# A nanobody against a Parabacteroides Por secretion system protein

The surface this nanobody covers is a patch of loops and short stretches of strand, where leucine, methionine and proline side chains lie among charged ones. It belongs to a Por secretion system C-terminal sorting domain-containing protein from Parabacteroides. All structures and binding effects described here are computed, and none is measured.

Target sequence: MIRKLALFILPVLLCCMSSWGQNVQWVYNDKALEEGAEVTVTEYDPVMGQMLLELGIRNNTDKQLKVSVSKDNLELAEGGAVQLCVGTTCYPGSVVKSDEFTLEPNEMNTSFHANYLILDESKYGNSTVIFKLLSGDESISVKVHFNYSGTVANEKIGLDADWKIYASAGRIYVKAPDAEDMDLRIVNMNGISVYEQPLSSNADISSPVLANGIYVVALYQGGKVITSRKVSVR

Starting nanobody: EVQLVESGGGLVQAGGSLRLSCVASGITLEFEMLAWYRQPPGNERDWVATIGQEDTAYADSVKGRFTVSRDNAKNTLYLQMNSLEPEDTATYYCWDKYRDIWGQGTLVTVSS

Computed backbone of the complex, before any changes:
Amino acid sequence: MIRKLALFILPVLLCCMSSWGQNVQWVYNDKALEEGAEVTVTEYDPVMGQMLLELGIRNNTDKQLKVSVSKDNLELAEGGAVQLCVGTTCYPGSVVKSDEFTLEPNEMNTSFHANYLILDESKYGNSTVIFKLLSGDESISVKVHFNYSGTVANEKIGLDADWKIYASAGRIYVKAPDAEDMDLRIVNMNGISVYEQPLSSNADISSPVLANGIYVVALYQGGKVITSRKVSVR
Amino acid sequence: EVQLVESGGGLVQAGGSLRLSCVASGITLEFEMLAWYRQPPGNERDWVATIGQEDTAYADSVKGRFTVSRDNAKNTLYLQMNSLEPEDTATYYCWDKYRDIWGQGTLVTVSS
């Protein structure tokens, strides 16, 4: 009987340590993630040949923190590769750890994303990658499943296969046949519109040179957002 | 105007090697996703290899024999083809996936 009382003390101690140890957290779809949380990505972008993972990073402290992101490819399907992107930099797939970047006190940072590149589109499969957020000697992990089955990201307007939205050489390009009566708006991650252009049929638009970073390319019709897409400019 | 131009094709005996080049003008290739395709005579265009910045993938029929690479300073995509077989006879095309732009092709003929 006496040995069963000691078991209740151990769980309480582990719980308390878990609750107070997080200076930084991953955030996914507006939810803070616990250590070792799992996320599944299923939508494929056939224009960019990739699956996009967007994660927020929250500084839970009143101090500036320096952080980096690392990856561990636990299982990588044939023809797949993982690319870390932080701020203005997307790293080659061979880079397993980002440079450090600074989080301001209590910041919700959105400058990180990962690209899961589909280099062989003929081979469906599932990949598992651990992303670690590193701060000093502390880390917090998320396990991510990239389940490539050919499910296409939602594209409500421009389901035509000739629609292209991509970045190259510091510019965003939009090729959009039959986009008449629509407006293009490109917004940076701070919500600032950096380029606006009315579209016509057979639109073939290039933006000015943009600072490296993630942008939202949005299409409007009648003042309402019809569709939007995140694009990394490097 | 954006152009991709392939070169390096020709006639080679089985077991031989060739290196194909694809030179871009009007764009910078450094951050593009690039690929090689080939079209055997009388057949559809088949995927050969893809390269991102450094990551590569190959069709099963060419693995271990072909190597895709790029030289960003020369704005050029390469395909090194070793241990060529008659079944490798085709017109080879380079492709920029993001821009959906093709080169004009270069003919490779492998004789037995």
């Amino acid at each position: 009987m006496i040995r069963k009382l000691a078991l209740f003390i151990l769980p309480v101690l582990l719980c308390c340590m878990s609750s107070w140890g997080q200076n930084v957290q991953w955030v996914y779809n507006d939810k803070a993630l616990e250590e070792g949380a799992e996320v599944t990505v299923t939508e494929y972008d056939p224009v960019m040949g990739q699956m996009l993972l967007e994660l927020g990073i929250r500084n839970n402290t009143d101090k500036q923190l320096k952080v980096s992101v690392s990856k561990d490819n636990l299982e990588l399907a044939e023809g797949g590769a993982v690319q870390l992107c932080v701020g203005t930099t997307c790293y080659p797939g061979s880079v397993v750890k980002s440079d450090e970047f600074t989080l301001e006190p209590n910041e919700m940072n959105t400058s990180f994303h990962a690209n899961y590149l589909i280099l062989d589109e003929s081979k469906y499969g599932n990949s598992t990658v651990i992303f670690k957020l590193l701060s000093g000697d502390e880390s917090i992990s998320v396990k991510v499943h990239f389940n490539y089955s050919g499910t296409v990201a939602n594209e409500k307007i421009g389901l035509d296969a000739d629609w292209k939205i991509y970045a190259s050489a510091g510019r965003i390009y939009v090729k959009a046949p039959d986009a008449e009566d629509m407006d293009l708006r490109i917004v940076n991650m701070n919500g600032i519109s950096v380029y606006e252009q009315p579209l016509s049929s057979n639109a073939d638009i290039s933006s000015p040179v943009l600072a490296n970073g993630i942008y939202v390319v949005a299409l409007y019709q009648g003042g309402k957002v019809i569709t939007s897409r995140k694009v990394s400019v490097r | 105007e954006v152009q991709l131009v392939e070169s390096g094709g020709g006639l080679v005996q089985a077991g031989g090697s060739l290196r194909l080049s694809c030179v871009a003008s009007g764009i910078t290739l450094e951050f593009e996703m690039l690929a090689w395709y080939r079209q055997p005579p009388g057949n559809e265009r088949d995927w050969v290899a893809t390269i991102g910045q450094e990551d590569t993938a190959y069709a099963d029929s060419v693995k271990g024999r072909f190597t895709v690479s790029r030289d960003n300073a020369k704005n050029t995509l390469y395909l090194q083809m070793n241990s060529l077989e008659p079944e490798d006879t085709a017109t080879y095309y380079c492709w920029d996936k993001y821009r959906d732009i093709w080169g004009q092709g270069t003919l490779v003929t492998v004789s037995s």

Numbering is sequential along each chain and follows no antibody scheme. In the starting model, the binder's CDR2 runs along target Leu119, Ala81 and Pro92 to Ser94. CDR1 reaches Leu117, Leu119, Ser168 and Arg234, while CDR3 meets Pro46, Met48, Glu121 and the region around Tyr166. Each mutant is compared with the parent sequence, meaning the best design so far.

## 1. Thr50Val + Tyr58Phe

The predicted effect of Thr50Val + Tyr58Phe is strongly negative, and no reliable pose emerges. In the parent, binder Thr50 rests against target Leu119 and hydrogen-bonds to its backbone, while Tyr58 only grazes Asp120. Both changes remove a hydroxyl. Losing the Thr50 bond is a plausible cause, but the pair cannot be separated.

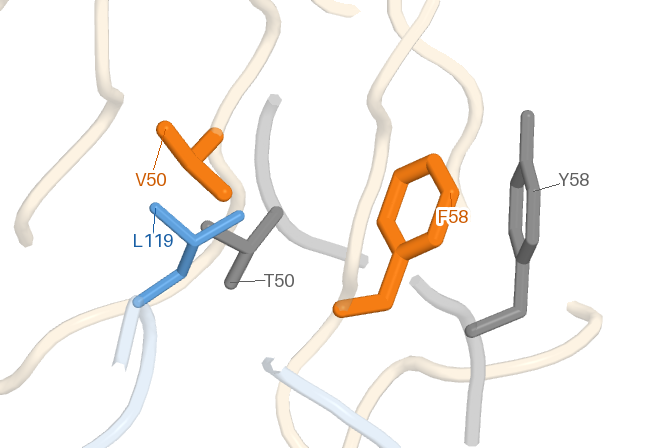
Thr50Val + Tyr58Phe near target Leu119, with old side chains in gray, new ones in orange and target residues in blue. Here and below, any dashes link polar atoms that lie close in one sampled model; the text counts only contacts that most of the models share.

## 2. Thr50Ser + Glu54Arg

Thr50Ser + Glu54Arg gives a large predicted loss, with no dependable placement of the binder. Serine keeps a hydroxyl but lacks the methyl group that may help Thr50 sit against target Leu119. Arginine reverses the charge of Glu54, which lies on target Pro92 and hydrogen-bonds to Ser94. Either change could be responsible.

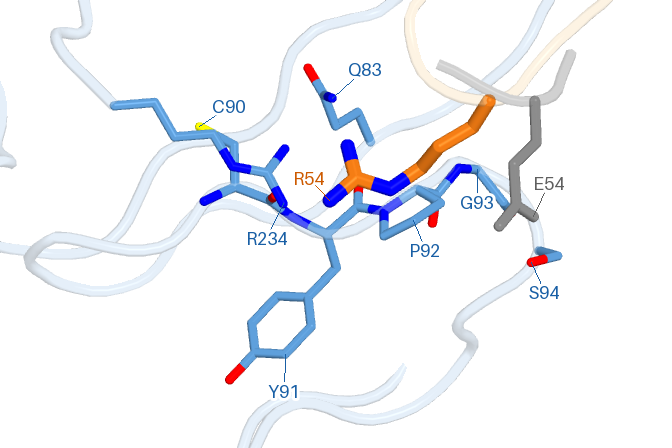
Glu54Arg, laid onto the parent's pose, near target Pro92, Gly93 and Ser94.

## 3. Tyr58His

With Tyr58His, predicted binding is stronger, and this mutant becomes the parent sequence. The smaller histidine ring only brushes target Asp120, as tyrosine did, but neighboring binder Ala57 now also contacts Asp120. A small local adjustment may be involved, since the contacts of residue 58 itself do not explain the gain.

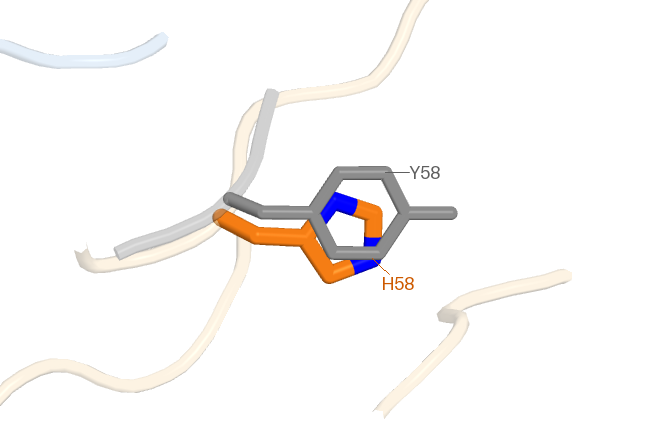
Tyr58His, with no target residue close enough to be drawn.

## 4. Arg99Asn

Arg99Asn leaves predicted binding about the same, and the parent stays. Binder Arg99 lies against target Tyr166 and Tyr173 and makes a backbone hydrogen bond to Lys175. The pose shifts in the mutant, and the shorter asparagine only skims Ile165, Tyr166 and Arg229. The arginine's contacts therefore seem dispensable.

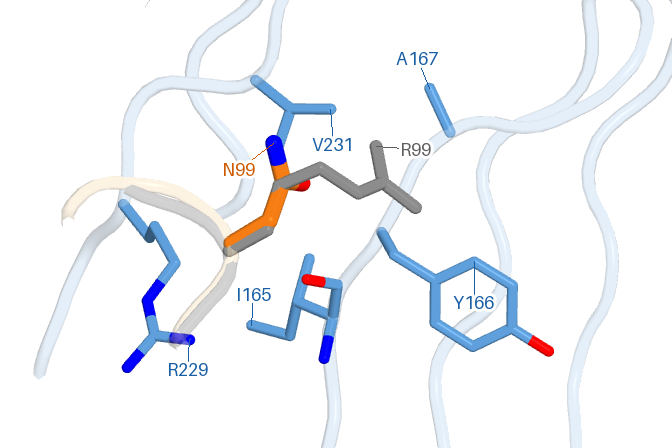
Arg99Asn near target Ile165, Tyr166 and Arg229, with the old binder laid onto the new pose.

## 5. Tyr98Phe

Tyr98Phe is computed to be unfavorable. Binder Tyr98 touches both target Met48 and Tyr166, whereas phenylalanine keeps only Met48. The hydroxyl may supply useful reach or polarity at this edge of the interface, although no hydrogen bond is assigned to it.

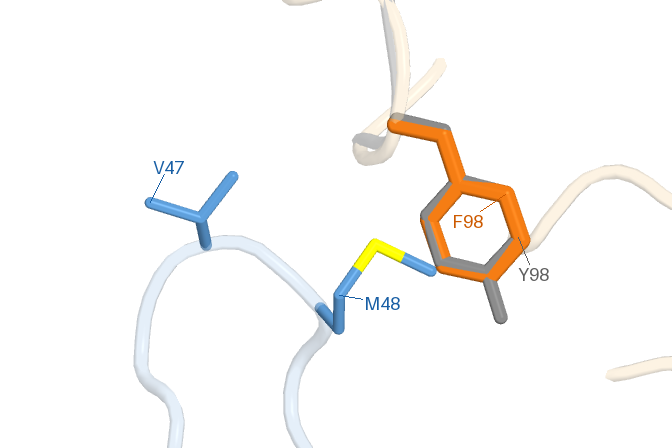
Tyr98Phe near target Val47 and Met48, with the old binder laid onto the new pose.

## 6. Tyr98Glu

Predicted binding is much weaker with Tyr98Glu. Like phenylalanine, glutamate retains target Met48 and loses Tyr166, so contacts alone do not explain the larger drop. A carboxylate is probably a poorer neighbor for methionine than an aromatic ring, being costly to strip of water.

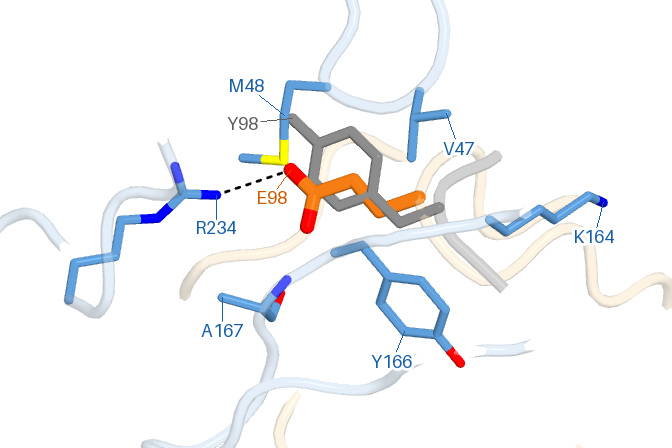
Tyr98Glu with target Val47, Met48, Lys164 and Tyr166.

## 7. Thr56Asp

Thr56Asp brings a large predicted loss, and the complex cannot be modelled with confidence. Binder Thr56 makes only glancing contact with target Leu119, which hardly accounts for so much. The change may be costly because it adds a third consecutive acid, after Glu54 and Asp55, beside a hydrophobic target residue.

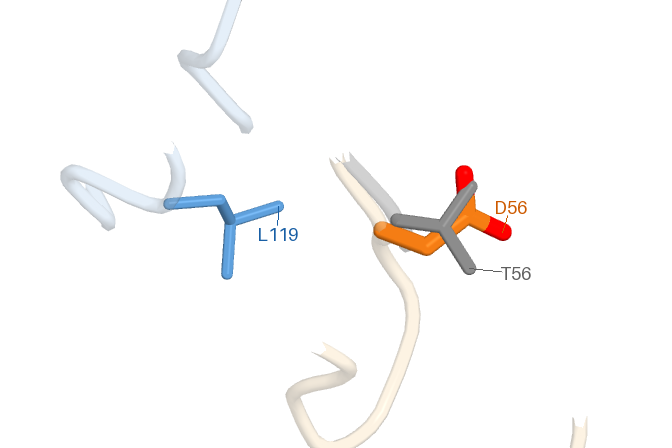
Thr56Asp, laid onto the parent's pose, beside target Leu119.

## 8. Glu32Val + Gln53Ser

For Glu32Val + Gln53Ser, the predicted effect is strongly negative, with no trustworthy pose. Valine's side chain cannot reproduce the hydrogen bond from binder Glu32 to target Ser168, and serine may be too short to reach Pro92 as Gln53 does. The share of each change is unknown.

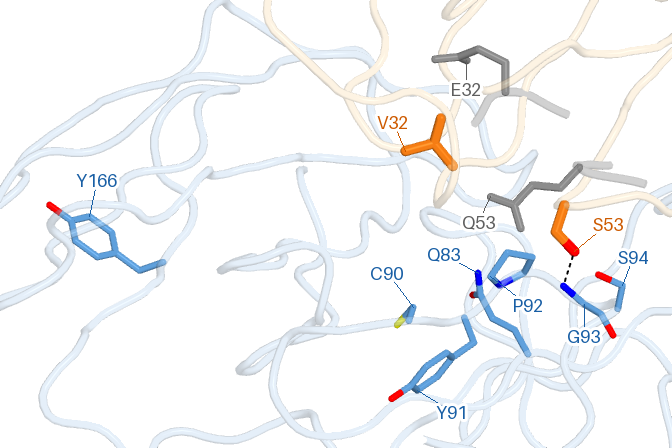
Gln53Ser and Glu32Val with target Gln83, Cys90, Pro92 and Tyr166.

## 9. Glu32Met + Asp55Thr

Glu32Met + Asp55Thr is computed to be highly unfavorable, and the binder's position becomes uncertain. Methionine removes the carboxylate that bonds to target Ser168. Binder Asp55 sits against Ala81 and hydrogen-bonds to the Gly93 backbone, a geometry that branched, neutral threonine may not match. Neither change is tested alone.

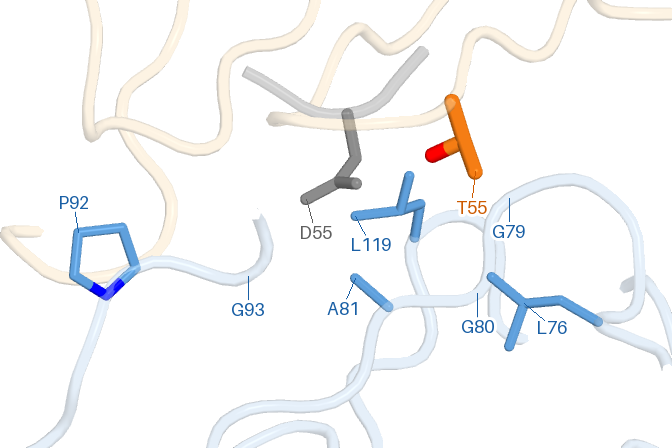
Asp55Thr near target Ala81, Pro92, Gly93 and Leu119.

## 10. Met33Asn + Asp100Gly

A large predicted loss follows Met33Asn + Asp100Gly, with no convincing bound arrangement. Binder Met33 lies across target Leu117 and Leu119, a nonpolar surface unlikely to suit a short amide. Asp100 is only at the fringe of Lys164 and Lys175, but glycine could loosen CDR3, so both changes remain suspects.

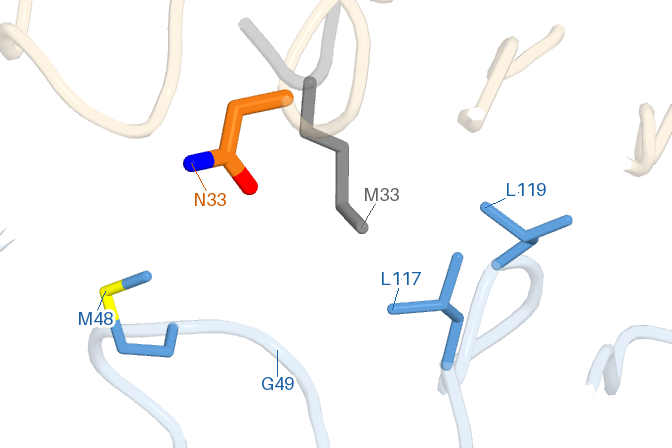
Met33Asn, laid onto the parent's pose, near target Met48, Gly49, Leu117 and Leu119.

## 11. Gly52Leu + Arg99Lys

Gly52Leu + Arg99Lys yields a predicted gain, and both changes join His58 in the parent sequence. Binder Gly52 scarcely reaches target Leu119, whereas leucine settles against Leu117. Binder Met33 trades both target leucines for Gly49. Lys99 has no persistent target contact, giving up those of arginine with Tyr166, Tyr173 and Lys175. The new leucine pairing is chemically attractive, but this mutant alone cannot assign the credit.

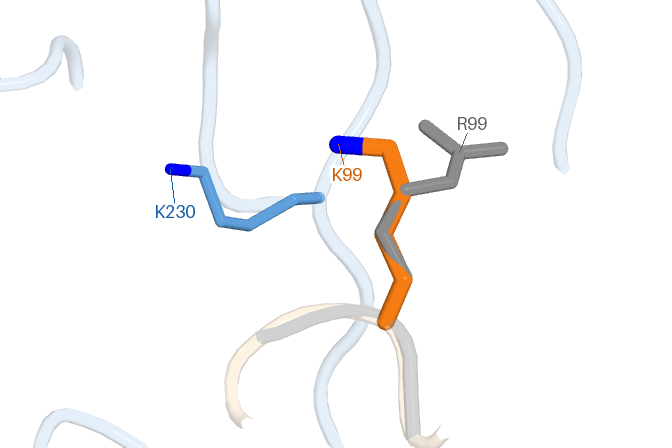
Arg99Lys near target Lys230, with the old binder laid onto the new pose.

## 12. Leu52Ala

The predicted effect of Leu52Ala is roughly neutral, so Leu52 stays. Alanine only grazes target Leu117 and Leu119, but binder Met33 regains Leu117. Binder Gln53 exchanges a hydrogen bond to target Gln83 for one to the Cys90 backbone. The neighbors appear to compensate for the smaller side chain.

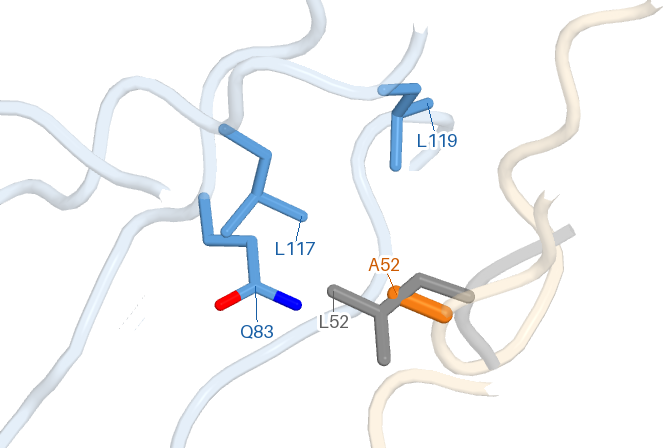
Leu52Ala with target Gln83, Leu117 and Leu119.

## 13. Lys99Arg

Reversing one change with Lys99Arg makes little predicted difference, and Lys99 is retained. Neither residue holds a lasting target contact here, though binder Met33 loses its contact with target Gly49. Because the benefit survives with arginine restored, the gain in mutant 11 most likely comes from Gly52Leu.

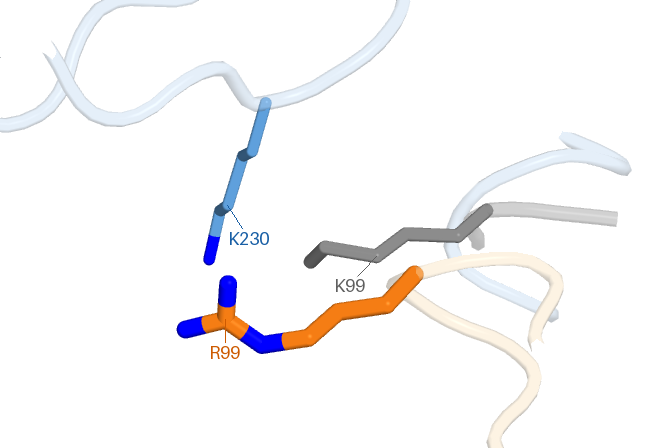
Lys99Arg near target Lys230.

## 14. Ala57Phe

Ala57Phe makes predicted binding much weaker. Binder Ala57 rests on target Leu119, and phenylalanine extends to Ala81 and Leu117 as well, but the pose shifts. Binder Trp47 picks up Leu119, and Asp55 gains Pro92 and a hydrogen bond to Gln83. Meanwhile Thr50 loses its bond to the Leu119 backbone, Gln53 its bond to Gln83, and Met33 its contact with Gly49. The ring seems to gain surface by displacing a better fit.

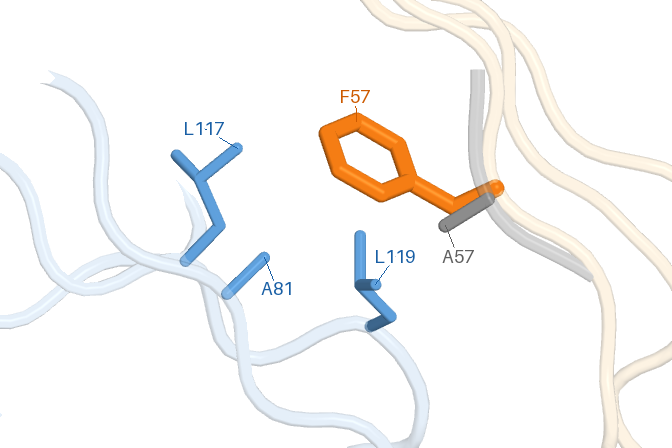
Ala57Phe with target Ala81, Leu117 and Leu119, the old binder laid onto the new pose.

## 15. Thr28Asp + Leu52Gly

Thr28Asp + Leu52Gly is computed to be strongly unfavorable. Binder residue 28 has no stable target contact in either form. Glycine at 52 gives up target Leu117 and just brushes Leu119, while Met33 returns from Gly49 to both leucines. Since alanine is tolerated at 52, glycine may lack a necessary minimum of bulk or rigidity. An indirect effect of Asp28 cannot be excluded.

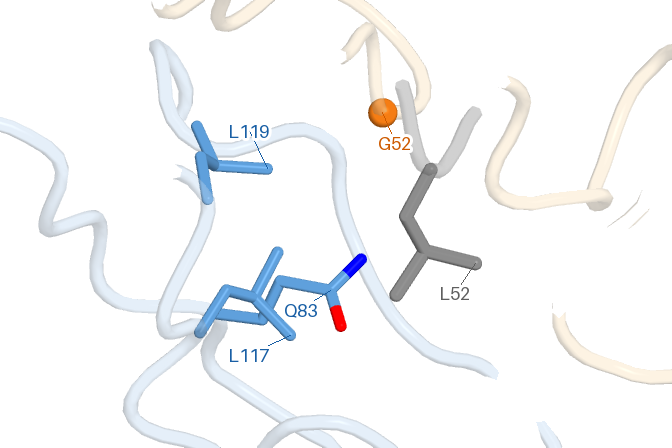
Leu52Gly with target Gln83, Leu117 and Leu119.

## 16. Phe31Ile + Glu32Arg

Predicted binding is essentially unchanged by Phe31Ile + Glu32Arg, and the parent stays. Neither binder position engages the target consistently, before or after. The pose shifts, and binder Gln53 gains a hydrogen bond to the target Cys90 backbone. Even charge reversal at 32 is tolerated in this pair, plausibly because the early bond to Ser168 is already absent.

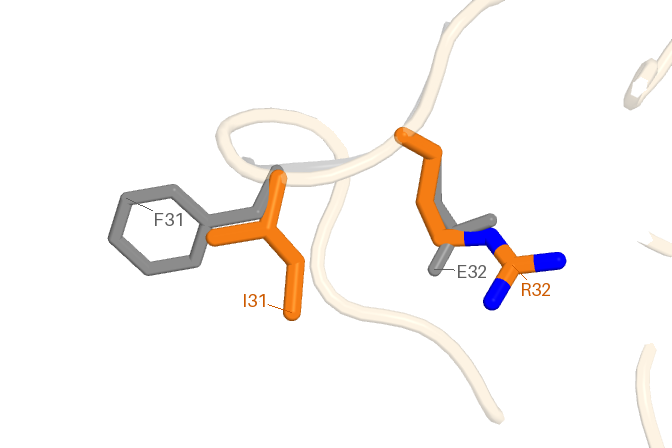
Phe31Ile + Glu32Arg, with the old binder laid onto the new pose and no target residue close enough to be drawn.

## The best design and what the target wants

The best design is mutant 11, carrying Gly52Leu + Tyr58His + Arg99Lys. Its predicted binding is much stronger than that of the start, and its interface is modelled with confidence.

Final nanobody: EVQLVESGGGLVQAGGSLRLSCVASGITLEFEMLAWYRQPPGNERDWVATILQEDTAHADSVKGRFTVSRDNAKNTLYLQMNSLEPEDTATYYCWDKYKDIWGQGTLVTVSS

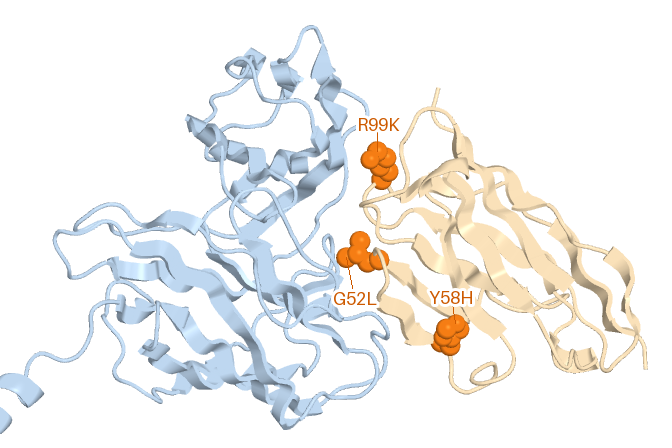
The whole final complex, with the target in pale blue, the binder in pale orange and the side chains that differ from the start as orange spheres.

The predictions favor a close CDR2 fit over target Leu117 and Leu119. That means a nonpolar side chain at binder position 52, leucine or alanine, a small residue at 57, and histidine over tyrosine at 58. Thr50 bonds to the Leu119 backbone, and polar Gln53, Glu54 and Asp55 bond to target Gln83, Ser94 and the Gly93 backbone. These four, along with Met33, look worth keeping, although each is changed only as part of a pair.

In CDR3, the predictions favor tyrosine at 98 against target Met48, while 99 accepts arginine, lysine or asparagine. Binder Lys97 bonds to the Pro46 backbone and forms a salt bridge with Glu121. In the framework, Trp47 rests on target Asp120, Lys63 pairs with Glu78, and Asp60 pairs with Lys123 despite lying near the like-charged Glu78. These four binder positions are never varied, so their value is inferred from the model alone.

The predictions argue against an acid at 56 or 98, removal of the Tyr98 hydroxyl, a bulky ring at 57 and, less certainly, glycine at 52.